How does a binder hold on to helices whose exposed hydrocarbon side chains lie among charged and polar ones? It has to cover the greasy patches without stranding a charge or a hydrogen-bonding group away from water. A nanobody meets that problem here on the DNA N-6-adenine-methyltransferase of Haemophilus phage HP1. All structures and effects on binding are computed rather than measured, and may be mistaken.

The target sequence is: MMTKSNTKKSDKDLWATPWWVFHYAEQYFNIKFDLDTCAMEHNTKVKNFITPEQNTLTADWQGRYCWMNPPYSNPLPFVLRAISQSVLHNKTVVMLLNVDGSTKWFDMCVRNAKEIVYITNSRIPFINNETGEETDQNNKPQMLVLFEPKAPYGSLKSSYVSLHEMKEKGMLQ

The starting nanobody is: EVQLVESGGGLVQPGGSLRLSCAASGFTFDDYVISWVRQAPGKGLEWIGRILFGVLIEYNPSLKSLVTISRDNSKNTLYLQMNSLRAEDTATYYCAKGNLGRSLRYFEERDADYWGQGTTVTVSS

The two are predicted to dock like this:
Amino acid sequence: MMTKSNTKKSDKDLWATPWWVFHYAEQYFNIKFDLDTCAMEHNTKVKNFITPEQNTLTADWQGRYCWMNPPYSNPLPFVLRAISQSVLHNKTVVMLLNVDGSTKWFDMCVRNAKEIVYITNSRIPFINNETGEETDQNNKPQMLVLFEPKAPYGSLKSSYVSLHEMKEKGMLQ
Amino acid sequence: EVQLVESGGGLVQPGGSLRLSCAASGFTFDDYVISWVRQAPGKGLEWIGRILFGVLIEYNPSLKSLVTISRDNSKNTLYLQMNSLRAEDTATYYCAKGNLGRSLRYFEERDADYWGQGTTVTVSS
């Protein structure tokens, strides 16, 4: 009987967003994030963060400018949480999500976001936290989604950045 | 046919507890925003909280510590638990089904497609 052994992580905790994606988002939106809503100590982008055990879907968010790279297996509750935190608690939230136009959560993004930035001409090379190696097996494009408290419903602005430009801008010192 | 039926209201003393039920039929709970809303005598509507597509519960921040919303997955029923009731909690309590659009940003009366008939809670000694 073969034992299937994942080390300790087989999802978001195993894969990290490159720092230059996060830095690009701060520069482009002119935001200094003060909360990472979905992180562990080893992969957080902000000193102040919410862990899976604390559960971002129920915990009070202690920040105004929030970064959210949620689990991708079921994004809908996280998208809804981001919208609700923006509207009910006056927070700015930037999410990093796959582009998947037929899903309910994508429809919620289109209807409620102030801006979506589509990342073109390649895909984000997520980083394996155990090996430090970038993956080239990401087969979906990504987008940055901005929720702001006072954005009018249905007033979405769509913007585009090539991955190369994102990386150049996000790697500045 | 869409139906929302609230129940569990009644007369209760200050400091008491009450659990209201909202039984739904004729639609899938998971496709909609379902809200608890109340109206005190002579006052406007006050939203209490909502369940979003069956996956997320959100509360009015001013009432969050006073109430708990839950659901029974097998019964297509939403609950509102209220504890330490006060006279100011006297109201008619409604369950409302919202459309997918505007109900996520703000609750307004016109964002609900369907309202139950309500159940009345009276808190009095």

Numbering runs sequentially along each chain, without an antibody scheme. The binder's CDR2 loop lies across target L76, P77, L80, R81 and S84, and its F53 also reaches target K104 and M108. In CDR3, binder L104 and R105 cover target I83, M108 and V87. Each variant is made from and compared with the reference, the best design so far.

What happens with S to N at position 103, a CDR3 serine with no steady hold on the target? No change in binding is predicted, and the reference stays. The pose shifts, and binder R102 gains hydrogen bonds to the backbone of target R111, N112 and A151, but the asparagine itself finds no lasting partner.

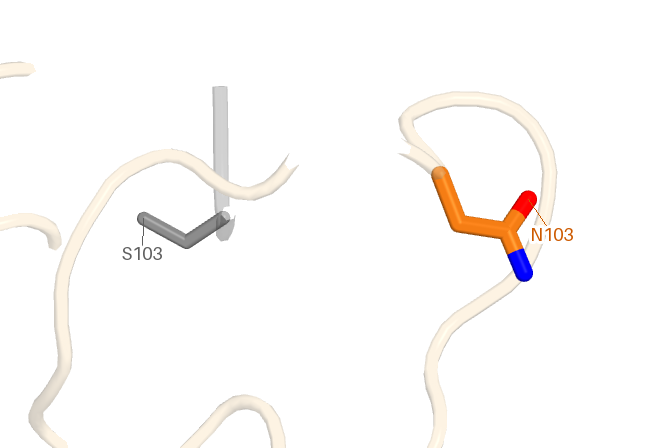
S to N at position 103 is shown with the old binder laid onto the new pose, the old side chain gray and the new orange, while no target residue (blue when present) is near enough to draw. Only one of the repeated predictions is pictured each time, with dashes for its possible hydrogen bonds; a bond that most other predictions lack is treated as absent in the text.

What about F to D at position 29, in CDR1, where the phenylalanine makes no stable target contact? The mutation is predicted to be harmless but no help, and is not kept. The aspartate also stays off the target, although neighboring binder D30 gains a salt bridge to target K104.

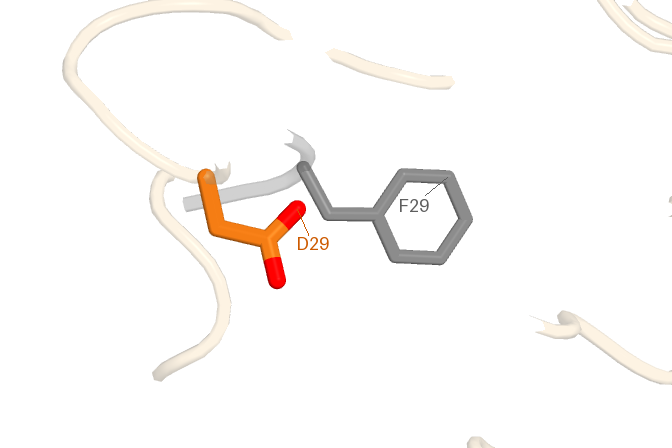
F to D at position 29 is shown, with no target residue close enough to draw.

Binder Y106 in CDR3 only grazes target V87, so what does Y to S at position 106 do? Predicted binding is about the same, and the reference stands. The serine brushes target L88. Binder W47 and F53 lose some packing while hydrogen bonds appear elsewhere, including one from binder R105 to target N112, so the changes may offset each other.

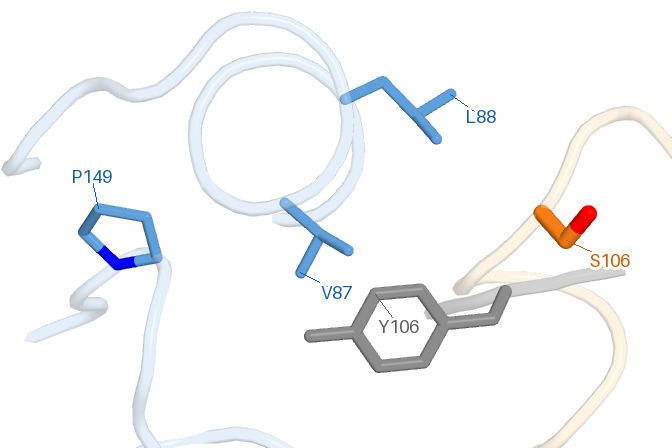
Y to S at position 106 is shown with target V87, L88 and P149.

How does a variant fare with L to F at position 52, Y to G at 106 and A to M at 112? Binder L52 rests on target L80, Y106 skims target V87, and A112 has no steady contact. The combination is predicted to impair binding and is dropped. The phenylalanine lies against target S84 and L88 instead of L80, and the other new residues make no lasting contact. Binder R50 gains packing, but W47, F53 and V55 each lose some. The ring may crowd its neighbors, though glycine could also loosen CDR3.

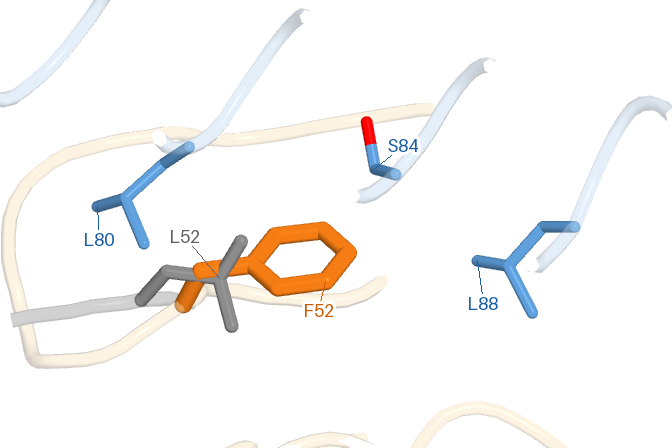
L to F at position 52 is shown with target L80, S84 and L88.

What follows from E to Q at position 58, where the CDR2 glutamate sits against target S84? The prediction is a probable loss, so glutamate stays. Glutamine keeps that contact, adds a hydrogen bond to the same serine and reaches target L88, yet the extra contacts bring no advantage. Removing a negative charge near target R81 may be the cost, and binder R102 also comes close to the like charge of target R111.

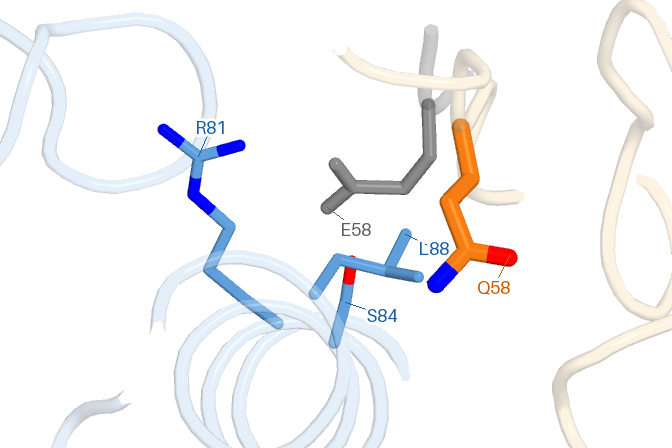
E to Q at position 58 is shown with target R81, S84 and L88.

What if L to I at position 52 comes with G to S at 98 and E to S at 108? Only the leucine has a steady partner, target L80. The set is predicted to be neutral and is not carried forward. Isoleucine covers the same spot, as suits a hydrocarbon of equal size, and neither CDR3 serine engages the target.

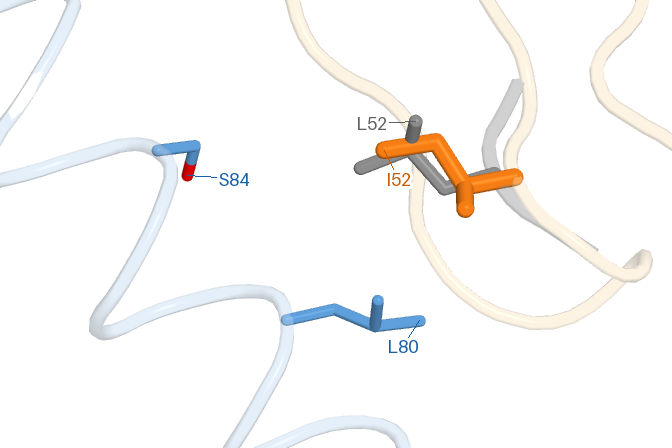
L to I at position 52 is shown with target L80 and S84.

What comes of D to Q at position 31, F to Y at 53, L to Q at 56 and L to Y at 104? Binder D31 forms a salt bridge with target K104, and F53 lies on target L80, K104 and M108. Binder L56 covers target L80 and R81, and binder L104 covers target I83 and M108. A large loss is predicted, and the variant is discarded. Without a reliable pose, its contacts cannot be read. Adding polar groups at three hydrophobic contacts plausibly makes them costlier to bury, but no one mutation can be blamed.

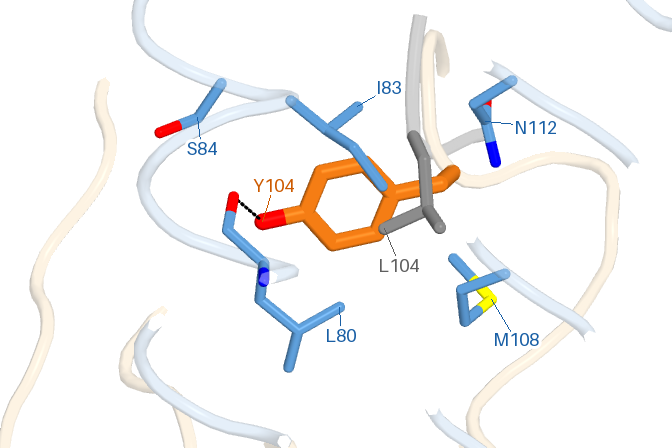
L to Y at position 104 is shown with target L80, I83, S84, M108 and N112.

And F to M at position 53, with E to S at 58 and R to I at 102? These replace the ring spanning target L80, K104 and M108, the glutamate on target S84, and an arginine just reaching target Y153. They are predicted to impair binding severely, leaving the reference in place. The binder has no convincing placement, perhaps because flexible methionine and short serine cannot fill the space that CDR2 occupies in the reference.

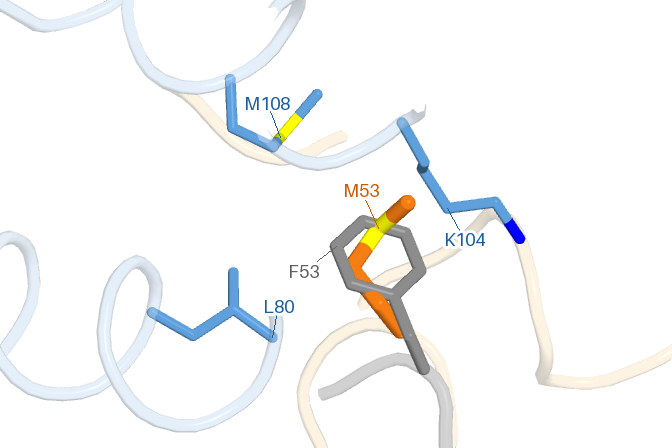
F to M at position 53 is shown with target L80, K104 and M108.

What is the effect of D to E at position 31, V to L at 55, E to S at 58 and Y to M at 59? In that order, the old residues pair with target K104, cover target L76 and P77, rest on target S84 and brush target L88. This variant is predicted to be very harmful and is set aside. Its pose is uncertain. It shares the loss of binder E58 with the previous variant, which is suggestive, although a bulkier residue at 55 could also fit poorly.

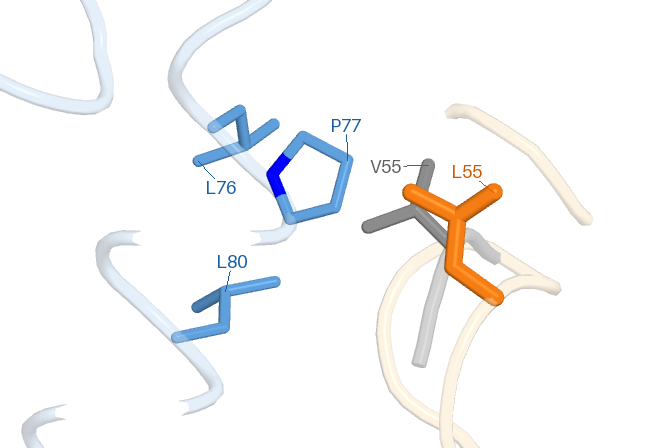
V to L at position 55 is shown with target L76, P77 and L80.

What does D to E at position 31 do alone, at the salt bridge with target K104? It is predicted to be harmless, with no gain to keep. The longer side chain only grazes the lysine, so that bridge appears dispensable. This mutation by itself is thus unlikely to explain the preceding loss.

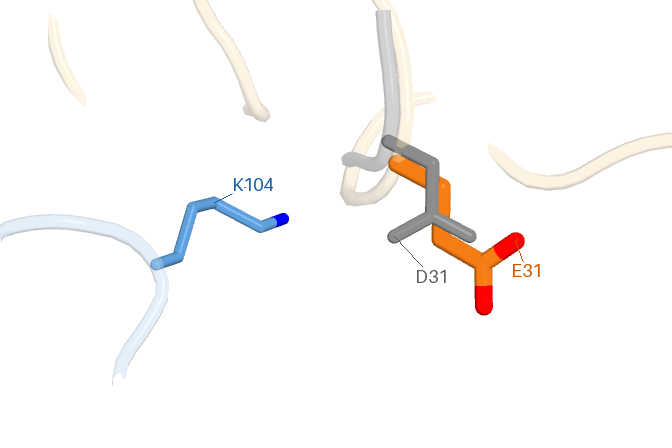
D to E at position 31 is shown with target K104.

How about L to Q at position 52, R to L at 102, S to N at 103 and A to M at 112? Binder L52 lies on target L80, R102 lightly touches target Y153, and the other two lack steady contacts. The combination is predicted to improve binding and becomes the reference. Binder Q52 only skims target L80 and S84, and L102 brushes target Y153. However, binder N103 now settles against that tyrosine, and binder R105 adds packing on target N112 and A151. A better-seated CDR3 is a plausible cause, though no single mutation earns the credit, and the asparagine alone makes no predicted difference.

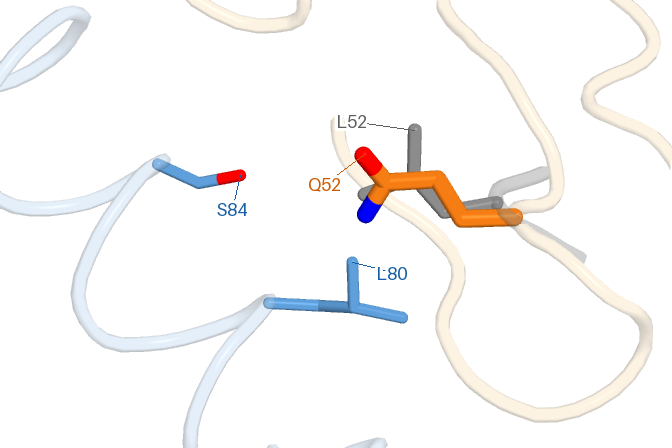
L to Q at position 52 is shown with target L80 and S84.

Where do F to Y at position 53, E to Y at 58, N to M at 103 and R to K at 105 lead? Binder F53 still spans target L80, K104 and M108, and N103 meets target Y153. Binder E58 now has a salt bridge to target R81 and a hydrogen bond to target S84. Binder R105 lies along target V87, N112, A151 and Y153, hydrogen bonding to the backbone of target N112, E148 and A151. The result is a large predicted loss, and nothing is kept. No dependable pose emerges. Lysine cannot reproduce arginine's fan of hydrogen bonds, and tyrosine lacks glutamate's charge, so both could contribute.

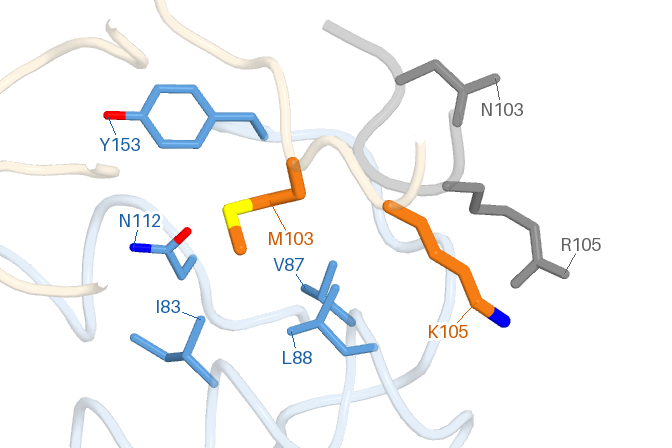
R to K at position 105 and N to M at 103 are shown with target I83, V87, L88, N112 and Y153, the old binder overlaid on the new pose.

What of F to L at position 53, E to Y at 58, Y to W at 59 and R to L at 105? Binder F53, E58 and R105 hold the contacts just described, while Y59 grazes target L88. Predicted binding is greatly impaired, and the reference holds. The binder cannot be placed with confidence. Both leucines preserve hydrocarbon, but the flat ring and the hydrogen-bond donors they replace may be missed.

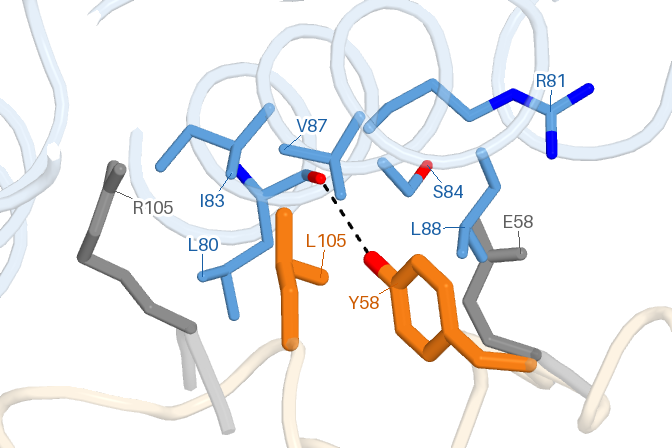
R to L at position 105 and E to Y at 58 are shown with target L80, R81, I83, S84, V87 and L88, the old binder overlaid on the new pose.

What happens with G to D at position 98, E to S at 108 and R to E at 110, all CDR3 residues without steady target contacts? Together they are predicted to be helpful, and this variant becomes the reference. The new residues also stay off the target. Binder L102, however, gains packing on target R111 and a backbone hydrogen bond to target N112, while binder R105 bonds to the backbone of target P149. The mutations may reshape the loop, or their net negative shift may suit a site bearing lysines and arginines.

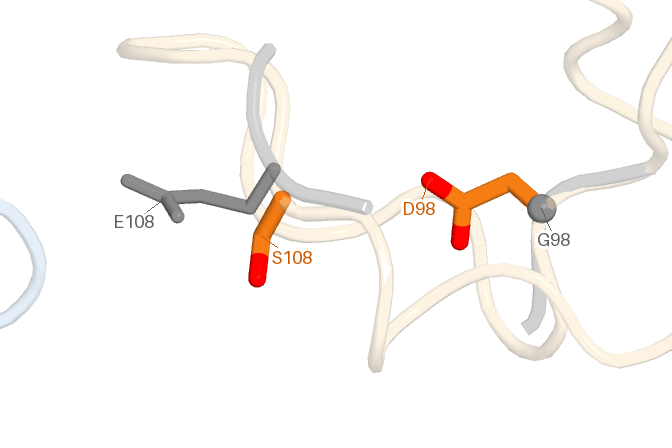
G to D at position 98 and E to S at 108 are shown, with no target residue close enough to draw.

How does Y to V at position 59 turn out, given that the tyrosine hardly reaches target L88? It brings a predicted gain, and valine joins the reference. Its touch on that leucine is just as faint, so the contacts do not explain the result.

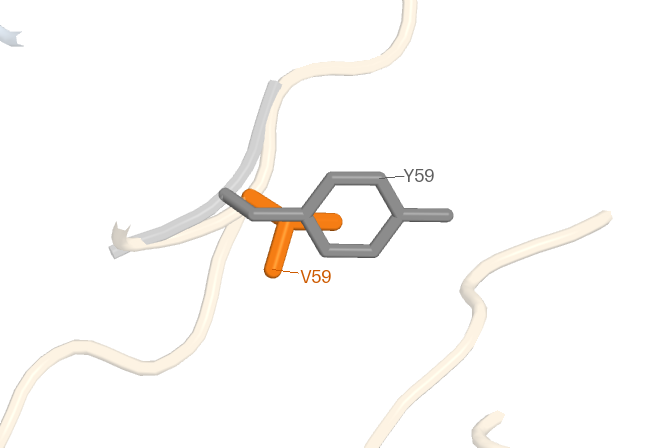
Y to V at position 59 is shown, with no target residue close enough to draw.

What results from F to D at position 53, L to W at 102, N to L at 103 and R to L at 105? Binder F53 covers target L80, K104 and M108, L102 engages target R111 and N112, N103 meets target Y153, and R105 holds its network around target N112 and A151. The set is predicted to be highly harmful and is rejected. There is no trustworthy pose, but putting a charge against a hydrophobic patch and removing arginine's hydrogen bonds are both likely costs.

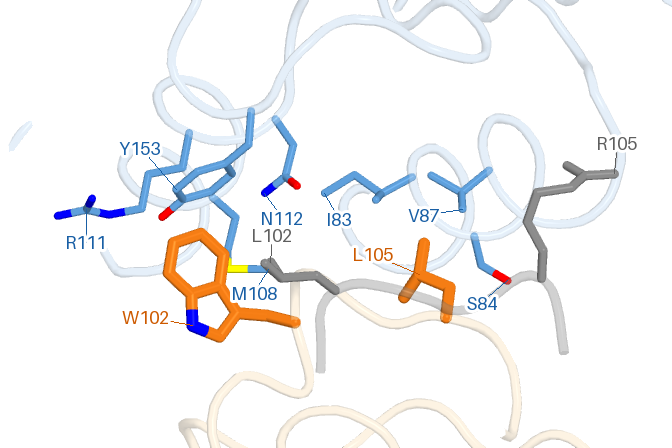
R to L at position 105 and L to W at 102 are shown with target I83, S84, V87, M108, R111, N112 and Y153, the old binder overlaid on the new pose.

What does the reversal Q to L at position 52 do, where glutamine skims target L80 and S84? Predicted binding is essentially unchanged, so glutamine remains. Leucine regains its seat on target L80 without evident benefit. This suggests that the contact is optional, and that glutamine is not needed to sustain the earlier gain.

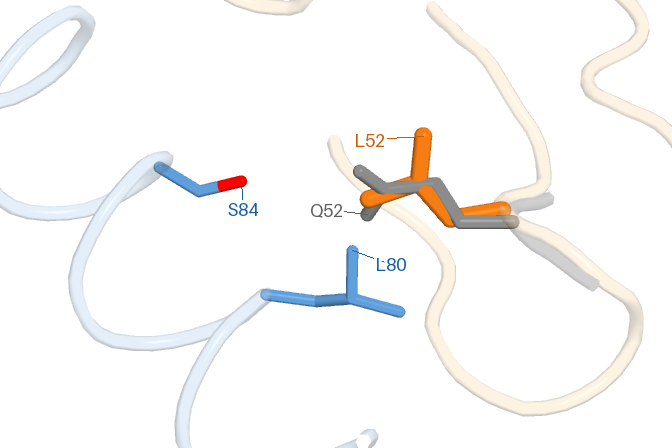
Q to L at position 52 is shown with target L80 and S84.

And F to Y at position 53, with L to N at 102, N to A at 103 and R to D at 105? The phenylalanine sits on target L80, K104 and M108, while the CDR3 residues share a surface that includes target V87, R111, N112 and Y153. A large loss is predicted, and the variant is not adopted. Its pose is unresolved. Aspartate at 105 would offer negative charge to backbone oxygens that need donors, a plausible cause that cannot be separated from the other mutations.

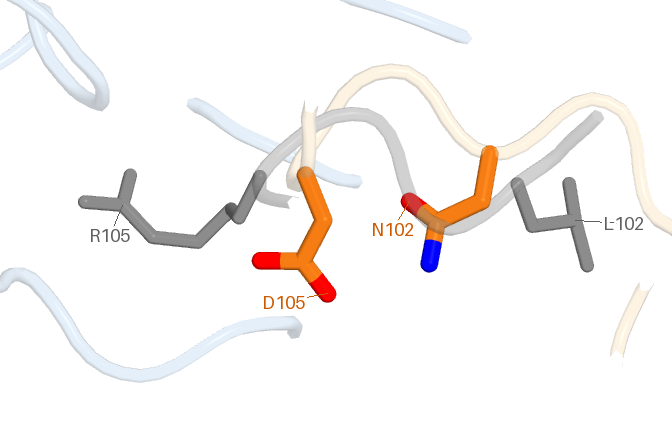
R to D at position 105 and L to N at 102 are shown with the old binder overlaid on the new pose and no target residue close enough to draw.

Which design comes out best overall? It is this one: EVQLVESGGGLVQPGGSLRLSCAASGFTFDDYVISWVRQAPGKGLEWIGRIQFGVLIEVNPSLKSLVTISRDNSKNTLYLQMNSLRAEDTATYYCAKDNLGLNLRYFSEEDMDYWGQGTTVTVSS

It carries Q52, V59, D98, L102, N103, S108, E110 and M112. Its interface is confidently modelled, and its predicted gain over the starting nanobody is large.

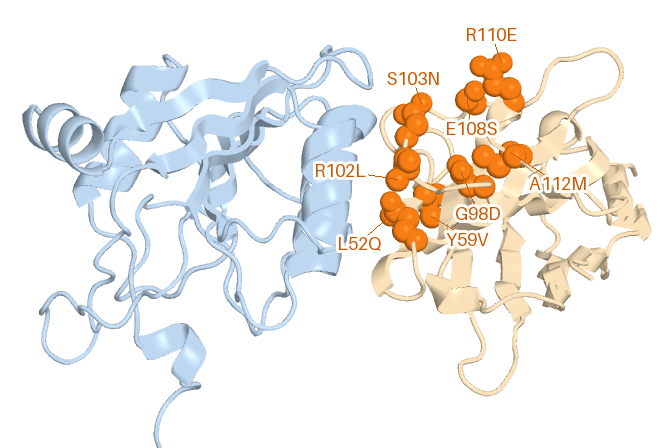
The final complex is shown with the target pale blue, the binder pale orange and the side chains that differ from the start as orange spheres.

What, then, does this target want from a binder? The predictions favor a hydrophobic center, with binder F53 on target L80, K104 and M108, binder V55 and L56 across target L76, P77, L80 and R81, and binder L104 on target I83 and M108. Around it, binder W47 and P61 cover target L88, an acidic binder E58 pairs with target R81, and a basic binder K64 pairs with target D60. In CDR3, they favor leucine at 102 against target R111, asparagine at 103 against target Y153, and arginine at 105 donating hydrogen bonds to the target backbone. Residues with little direct contact count too, with valine preferred to tyrosine at 59, and D98, S108 and E110 favored as a group.

Binder positions 29, 31 and 106 tolerate the single mutations tried, and 52 accepts leucine, isoleucine or glutamine, though phenylalanine is suspect there. The predictions argue against removing the charge at 58 or making several hydrophobic contacts polar at once. They also discourage replacing binder F53 or R105, with the caution that those large predicted losses always involve other mutations as well.